# Editing a nanobody against a Microvirga monooxygenase

A glutamate projecting from a helix is the most distinctive residue of this site on the antibiotic biosynthesis monooxygenase from Microvirga. Basic and nonpolar side chains surround it, and a strand runs nearby. The binder was a 124-residue nanobody. All structures and all changes in binding came from computation, not experiment.

Target, possibly one domain of the protein: MYVVIRKFSNMRSVPEAARRAESGIGQILRQSPGFQSYHVFDCGNGAGGSITLFDSREAALAANEKALAWVRASLADLIQGEPEITAGEVLAAVKP

Starting nanobody: DVQLVESGGGLVHPGGSLRLSCAASGRTFSRYDMGWFRQAPGKDREFVAAIIRSDGSTYYADSVQGRFTISRDNDKNSVYLQMNSLKPEDTAVYYCAAELIDLSDGTEKWTTYWGRGTQVTVSS

Residues are numbered sequentially along each chain, not by an antibody scheme. Every edit was made in the binder, and each trial was compared with the parent sequence, the best design up to that point.

## 1. I52K, I101N and L103W

Binder Ile52, in CDR2, packed against the target's Glu65. In CDR3, Ile101 grazed target Asn64 and Leu68, while Leu103 rested on Leu61, Ile85 and Ala87. Replacing them gave a large predicted loss. No reliable pose emerged, so the cause remained uncertain, although adding charge, polarity and bulk at nonpolar positions may have disrupted packing.

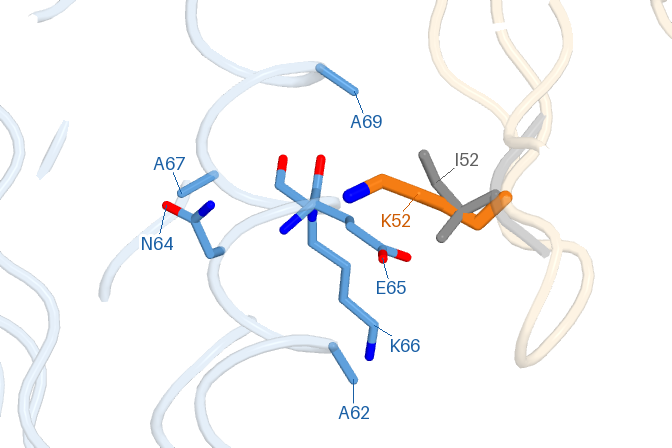
I52K laid onto the earlier pose near target Glu65 and Lys66, with the old side chain gray, the new one orange and target residues blue. Here and below, any dashes link polar atoms that lie close in one sampled model; the text counts only contacts that most of the models share.

## 2. D33E and E99W

Asp33, in CDR1, lay against the target's Glu65 despite their like charges, and Glu99, in CDR3, formed a salt bridge with target Arg72. The predicted effect was strongly negative, and the variant could not be placed with confidence. Tryptophan cannot keep that salt bridge, and a longer acid might press closer to Glu65.

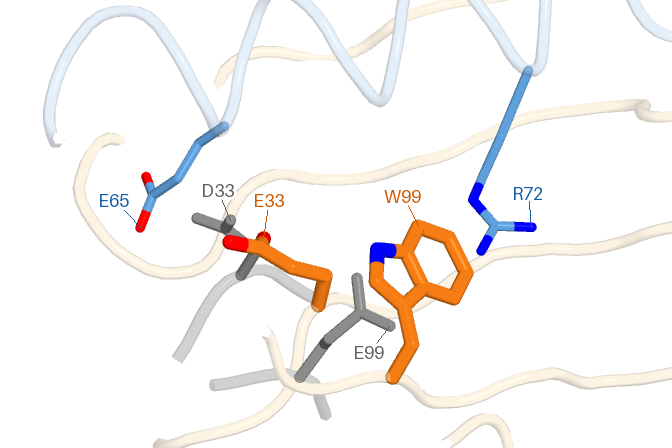
D33E and E99W with target Glu65 and Arg72.

## 3. R53K and S54N

In CDR2, Arg53 made a salt bridge with target Glu65, and Ser54 brushed Ala62, Glu65 and Lys66. The variant was predicted to bind more weakly. Lys53 kept the bridge and Asn54 added a hydrogen bond to Glu65, so the contacts did not explain the loss.

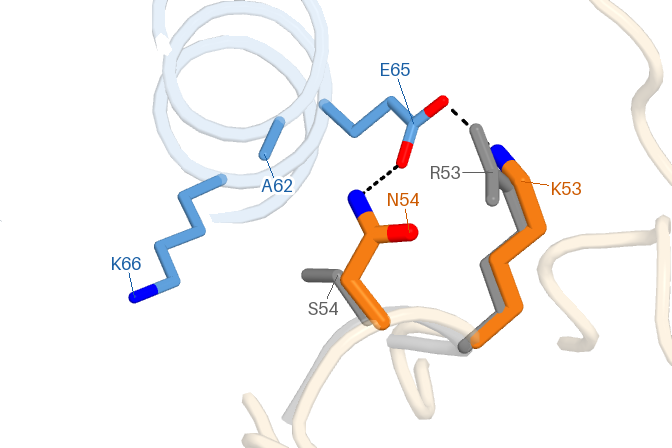
S54N and R53K near target Ala62, Glu65 and Lys66.

## 4. D33N and S57Q

These edits neutralized Asp33 beside the target's Glu65 and lengthened Ser57, a CDR2 residue that skimmed target Lys66. A predicted loss followed. Asn33 hydrogen-bonded to Glu65 and still packed on it, while Gln57 found no lasting contact. Removing an apparent repulsion was not enough in this pairing, for reasons the contacts left unclear.

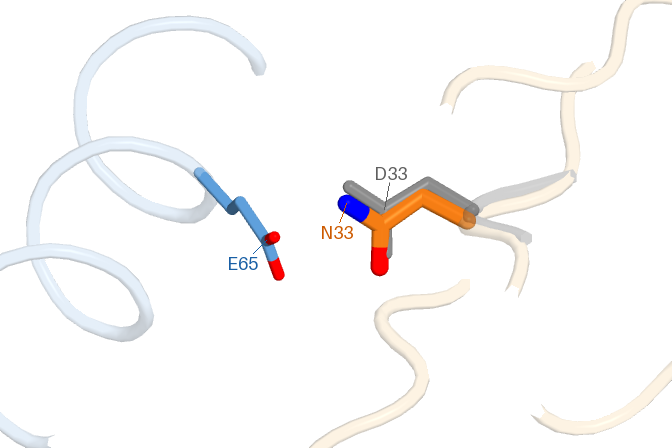
D33N beside target Glu65.

## 5. I52N and S54Y

Ile52 leaned on target Glu65, and Ser54 only just reached the same helix. With both replaced, the nanobody was predicted to bind much more weakly and had no dependable pose. Lost nonpolar packing at 52 or crowding by the ring at 54 could have been responsible.

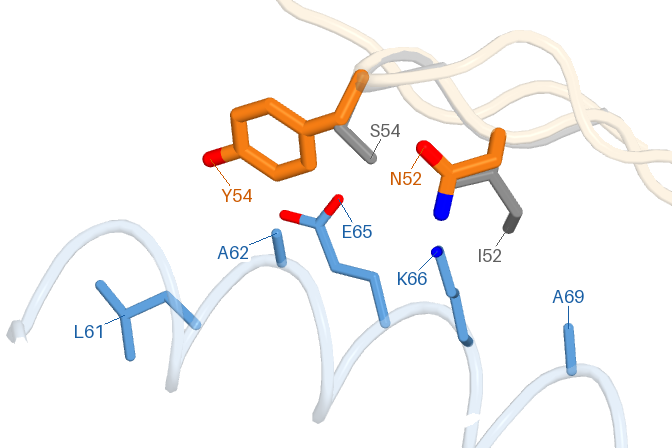
I52N and S54Y laid onto the earlier pose near target Ala62, Glu65 and Lys66.

## 6. T28S and L103F

Thr28, in CDR1, had no persistent target contact, whereas Leu103 lay on the target's Leu61, Ile85 and Ala87. The predicted effect was positive, and this variant became the parent sequence. Ser28 stayed clear of the target, Phe103 covered the same nonpolar patch, and binder Asp102 gained a salt bridge with target Arg57. The ring may have seated CDR3 better in this design, though neither edit was tested alone.

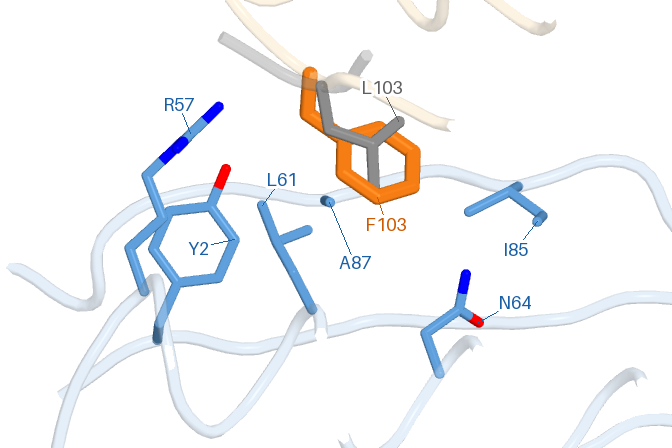
L103F among target Arg57, Leu61, Ile85 and Ala87.

## 7. A50V, Y59I and E108Y

In CDR2, Ala50 grazed target Ala69, and Tyr59 packed on Lys66, Ala69 and Trp70. Glu108, in CDR3, lay against target Ile85 and hydrogen-bonded to its backbone. Together the edits brought a large predicted loss.

Val50 and Ile59 kept the old partners, while Tyr108 packed on target Leu68 and Ile85 and bonded to Asn64 instead. Binder Ser57 and Ile101 gained contacts on the helix, but the Asp102 salt bridge vanished, as did the packing of Asp33 on Glu65 and Phe103 on Ile85. The interface may have shifted into a poorer fit.

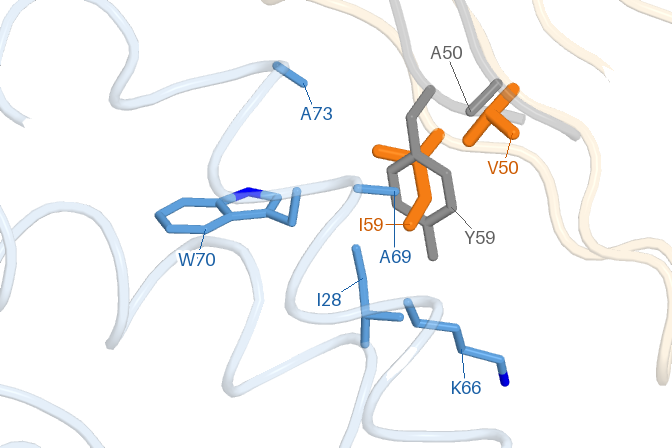
Y59I and A50V facing target Lys66, Ala69 and Trp70.

## 8. D102K and E108K

Both edits reversed a charge in CDR3, where Asp102 paired with target Arg57 and Glu108 bonded to the backbone of Ile85. Much weaker binding was predicted, with no trustworthy pose. Lysine at 102 would plausibly repel Arg57, and lysine at 108 could not accept a backbone hydrogen bond through its side chain.

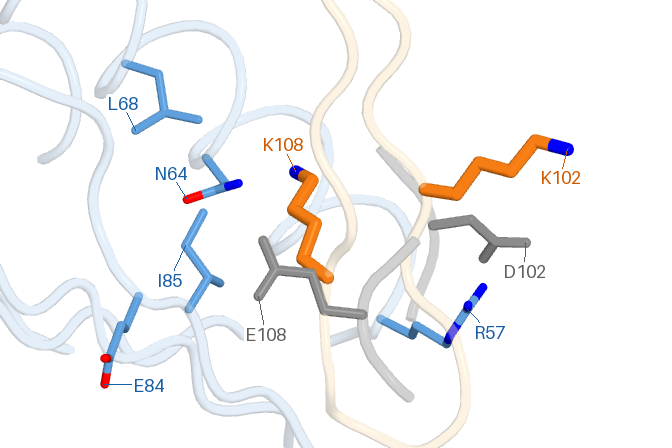
E108K and D102K near target Arg57 and Ile85.

## 9. D33Y and F103L

Asp33 sat against target Glu65, and Phe103 covered Leu61, Ile85 and Ala87. The predicted effect of exchanging them was strongly negative. Tyr33 packed on target Glu65 and Ala69, while Leu103 traded Ile85 for Tyr2 and made a backbone hydrogen bond to Arg57. Binder Tyr59 left Lys66, Asp102 lost its salt bridge, and Glu99 approached the like-charged target Glu82. Because the starting design had accommodated Leu103, the bulky Tyr33 was the likelier source of the disturbance.

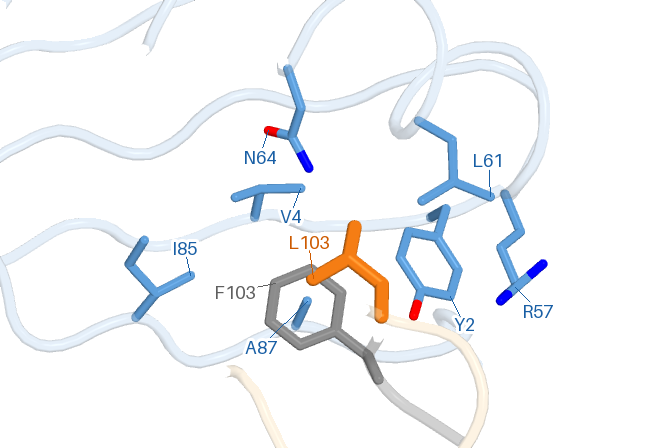
F103L among target Tyr2, Arg57, Leu61, Ile85 and Ala87.

## 10. Y59I and F103I

Isoleucine replaced Tyr59, which spanned the target's Lys66, Ala69 and Trp70, and Phe103, which lay over Leu61, Ile85 and Ala87. The result was a large predicted loss. Ile59 reached only Ala69, Ile103 no longer met Ile85, and the Asp102 salt bridge disappeared. The smaller, branched side chains probably covered too little surface. Ile59 had also featured in the loss in trial 7.

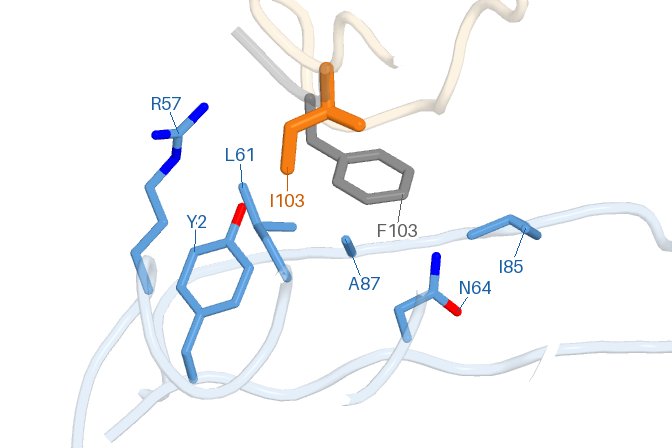
F103I near target Leu61, Ile85 and Ala87.

## 11. S54R, I101V and F103Y

Ser54 lightly touched target Ala62 and Glu65, Ile101 skimmed Asn64 and Leu68, and Phe103 occupied the patch around Leu61. This variant was predicted to bind far more weakly. Arg54 formed salt bridges with target Glu58 and Glu65, but Val101 lost steady contact. Tyr103 hydrogen-bonded to Asn64 and, through the backbone, to Arg57, keeping Leu61 but giving up Ile85 and Ala87. The new polar contacts apparently did not repay the lost nonpolar packing.

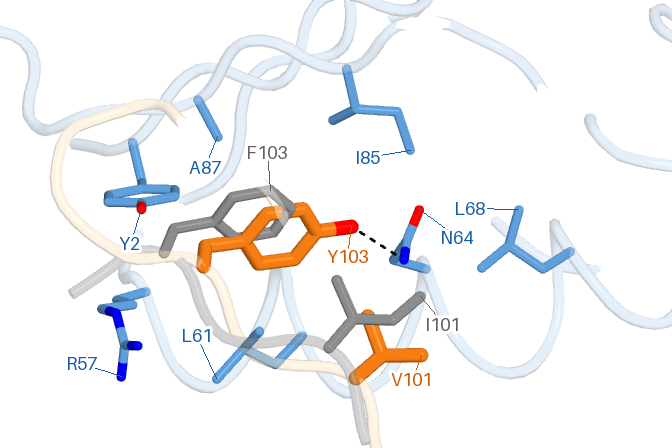
F103Y and I101V near target Arg57, Leu61, Asn64 and Leu68.

## 12. I101F, E108I and W110K

In CDR3, Ile101 barely reached target Asn64 and Leu68, Glu108 bonded to and packed on Ile85, and Trp110 rested on Leu68, Glu82 and Ile85. The edits produced a predicted gain and were all carried into the parent sequence.

Phe101 packed on target Glu65 and Leu68, Ile108 lay on Ile85, and Lys110 formed a salt bridge with Glu82, albeit near the like-charged Arg72. Binder Phe103 exchanged Ile85 for Arg57, and the Asp102 bridge was lost, suggesting it was dispensable. The ring at 101 may have taken over Leu68 from Trp110, but no edit could be credited alone.

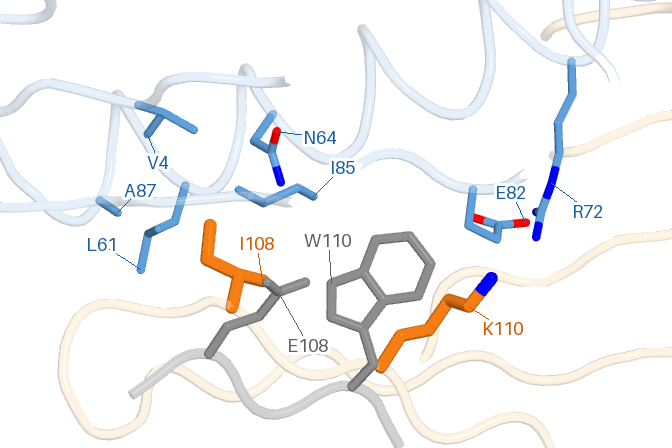
W110K and E108I near target Arg72, Glu82 and Ile85.

## 13. I52Y and G106L

Ile52 now packed on target Glu65 and Lys66, while Gly106, in CDR3, skirted the strand from Ile85 to Ala87. Enlarging both had a strongly negative predicted effect and left the pose unresolved. Either side chain may have been too large for a position so close to the target.

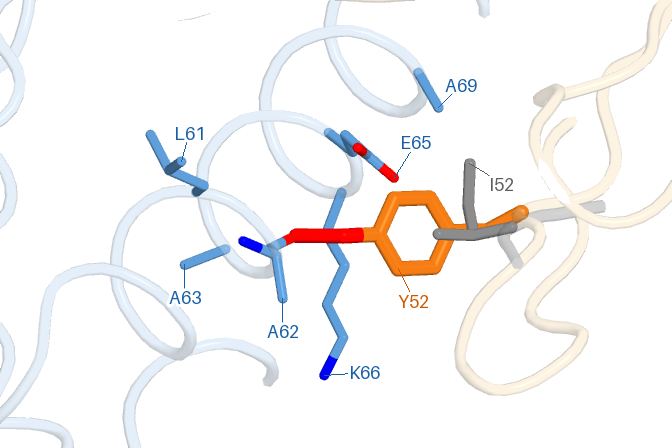
I52Y beside target Glu65, Lys66 and Ala69.

## 14. F101R and F103L

Phe101 lay on the target's Glu65 and Leu68, and Phe103 on Tyr2, Arg57, Leu61 and Ala87. Predicted binding was essentially unchanged, and the parent sequence was retained. Arg101 kept Leu68 but came near the like-charged Arg72, and Leu103 packed only on Tyr2. A new backbone-to-backbone hydrogen bond between binder Ile108 and target Ile85 may have offset the reduced packing.

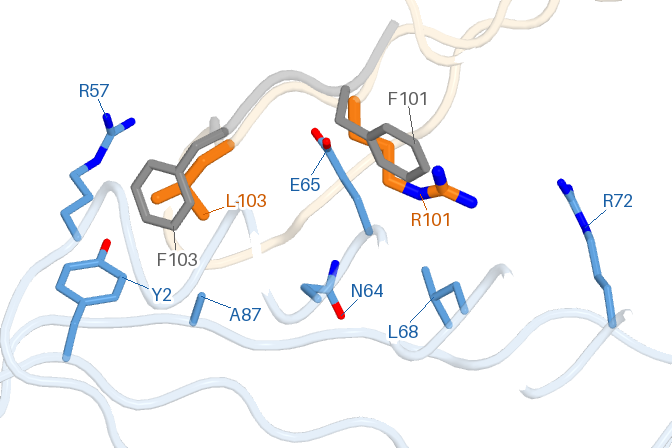
F103L and F101R near target Tyr2, Leu68 and Arg72.

## 15. A50Y and E99Y

Tyrosine replaced both Ala50, which just touched target Ala69, and Glu99, the salt-bridge partner of Arg72. A large predicted loss resulted. Tyr50 packed on Ala69 and Tyr99 on Arg72. Binder Ser54 gained a hydrogen bond to Glu65 and Lys110 packed on Glu82, but Phe101 left Glu65. As in trial 2, losing the charge pair with Arg72 was a plausible cause, though crowding could have contributed.

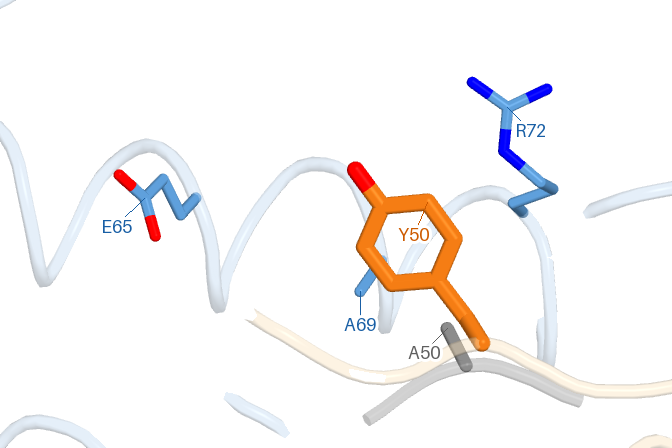
A50Y near target Glu65, Ala69 and Arg72.

## 16. D33S, I52L and S54L

Asp33 adjoined target Glu65, Ile52 packed on Glu65 and Lys66, and Ser54 brushed Ala62. The nanobody was predicted to bind more weakly after these edits. Ser33 hydrogen-bonded to Glu65 but no longer packed on it, Leu52 kept the old partners, and Leu54 settled on Ala62. These reasonable-looking contacts offered no clear explanation.

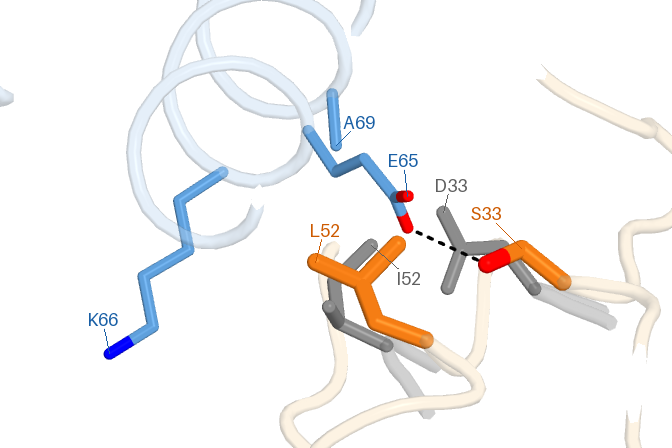
I52L and D33S by target Glu65, Lys66 and Ala69.

## 17. F101W and F103L

Phe101 packed on target Glu65 and Leu68, while Phe103 contacted Tyr2, Arg57, Leu61 and Ala87. The variant was predicted to bind more tightly and became the parent sequence. Trp101 extended to target Ile85, and Leu103 kept Tyr2 and Leu61. Binder Asp55 gained packing on Lys66, and Ile108 formed the backbone bond with Ile85. Trial 14 differed only at 101, so tryptophan accounted for the advantage over arginine, probably by spanning the helix and the strand.

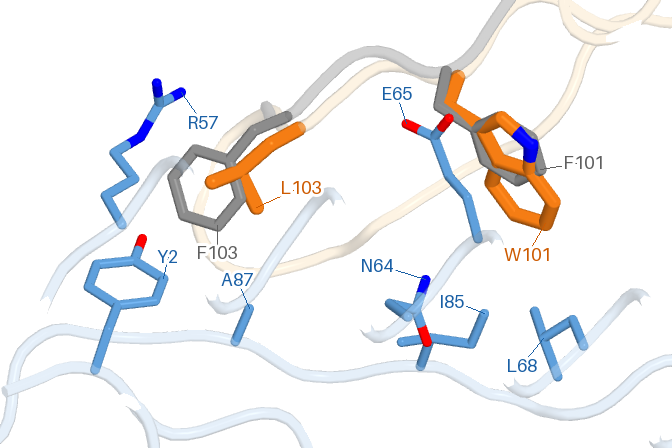
F103L and F101W near target Tyr2, Glu65, Leu68 and Ile85.

## The best design

The variant from trial 17 was the best overall, with a large predicted gain over the start and a confidently modelled interface. It carried T28S, I101W, E108I and W110K, while position 103 had returned to leucine.

Final sequence: DVQLVESGGGLVHPGGSLRLSCAASGRSFSRYDMGWFRQAPGKDREFVAAIIRSDGSTYYADSVQGRFTISRDNDKNSVYLQMNSLKPEDTAVYYCAAELWDLSDGTIKKTTYWGRGTQVTVSS

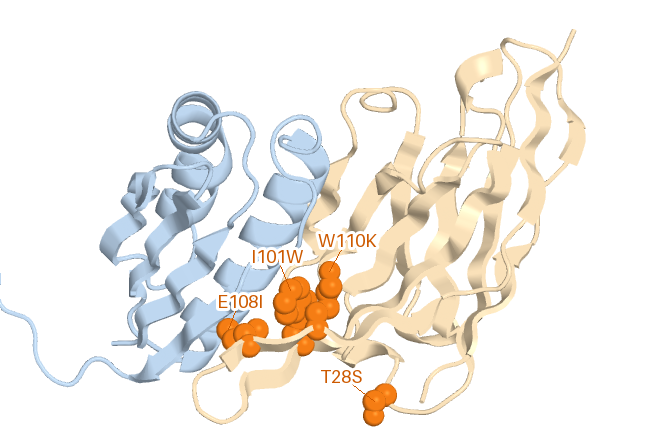
The whole final complex, with the target pale blue, the binder pale orange and side chains that differ from the start as orange spheres.

## What this target wants from a binder

The predictions favored nonpolar CDR3 side chains between the target's helix and strand: a large aromatic at 101 over Glu65, Leu68 and Ile85, leucine or phenylalanine at 103 against Leu61, and isoleucine at 108 on Ile85. Binder Gly106 and Ile108 also made backbone hydrogen bonds with target Ala87 and Ile85.

Around this core, the favored design paired binder Arg53 with target Glu65, Asp55 with Lys66, Glu99 with Arg72 and Lys110 with Glu82. Binder Ile52 and Tyr59 covered the helix around Lys66 and Ala69, and framework Phe37 and Phe47 packed on Arg72.

The predictions disfavored variants that put an aromatic at 99, shrank Tyr59, enlarged Ala50, Ser54 or Gly106, or replaced Ile52 or Asp33, despite the latter's like charge with target Glu65. These edits always came in combination, so individual blame remained uncertain. Extra hydrogen bonds or salt bridges did not by themselves signal tighter predicted binding.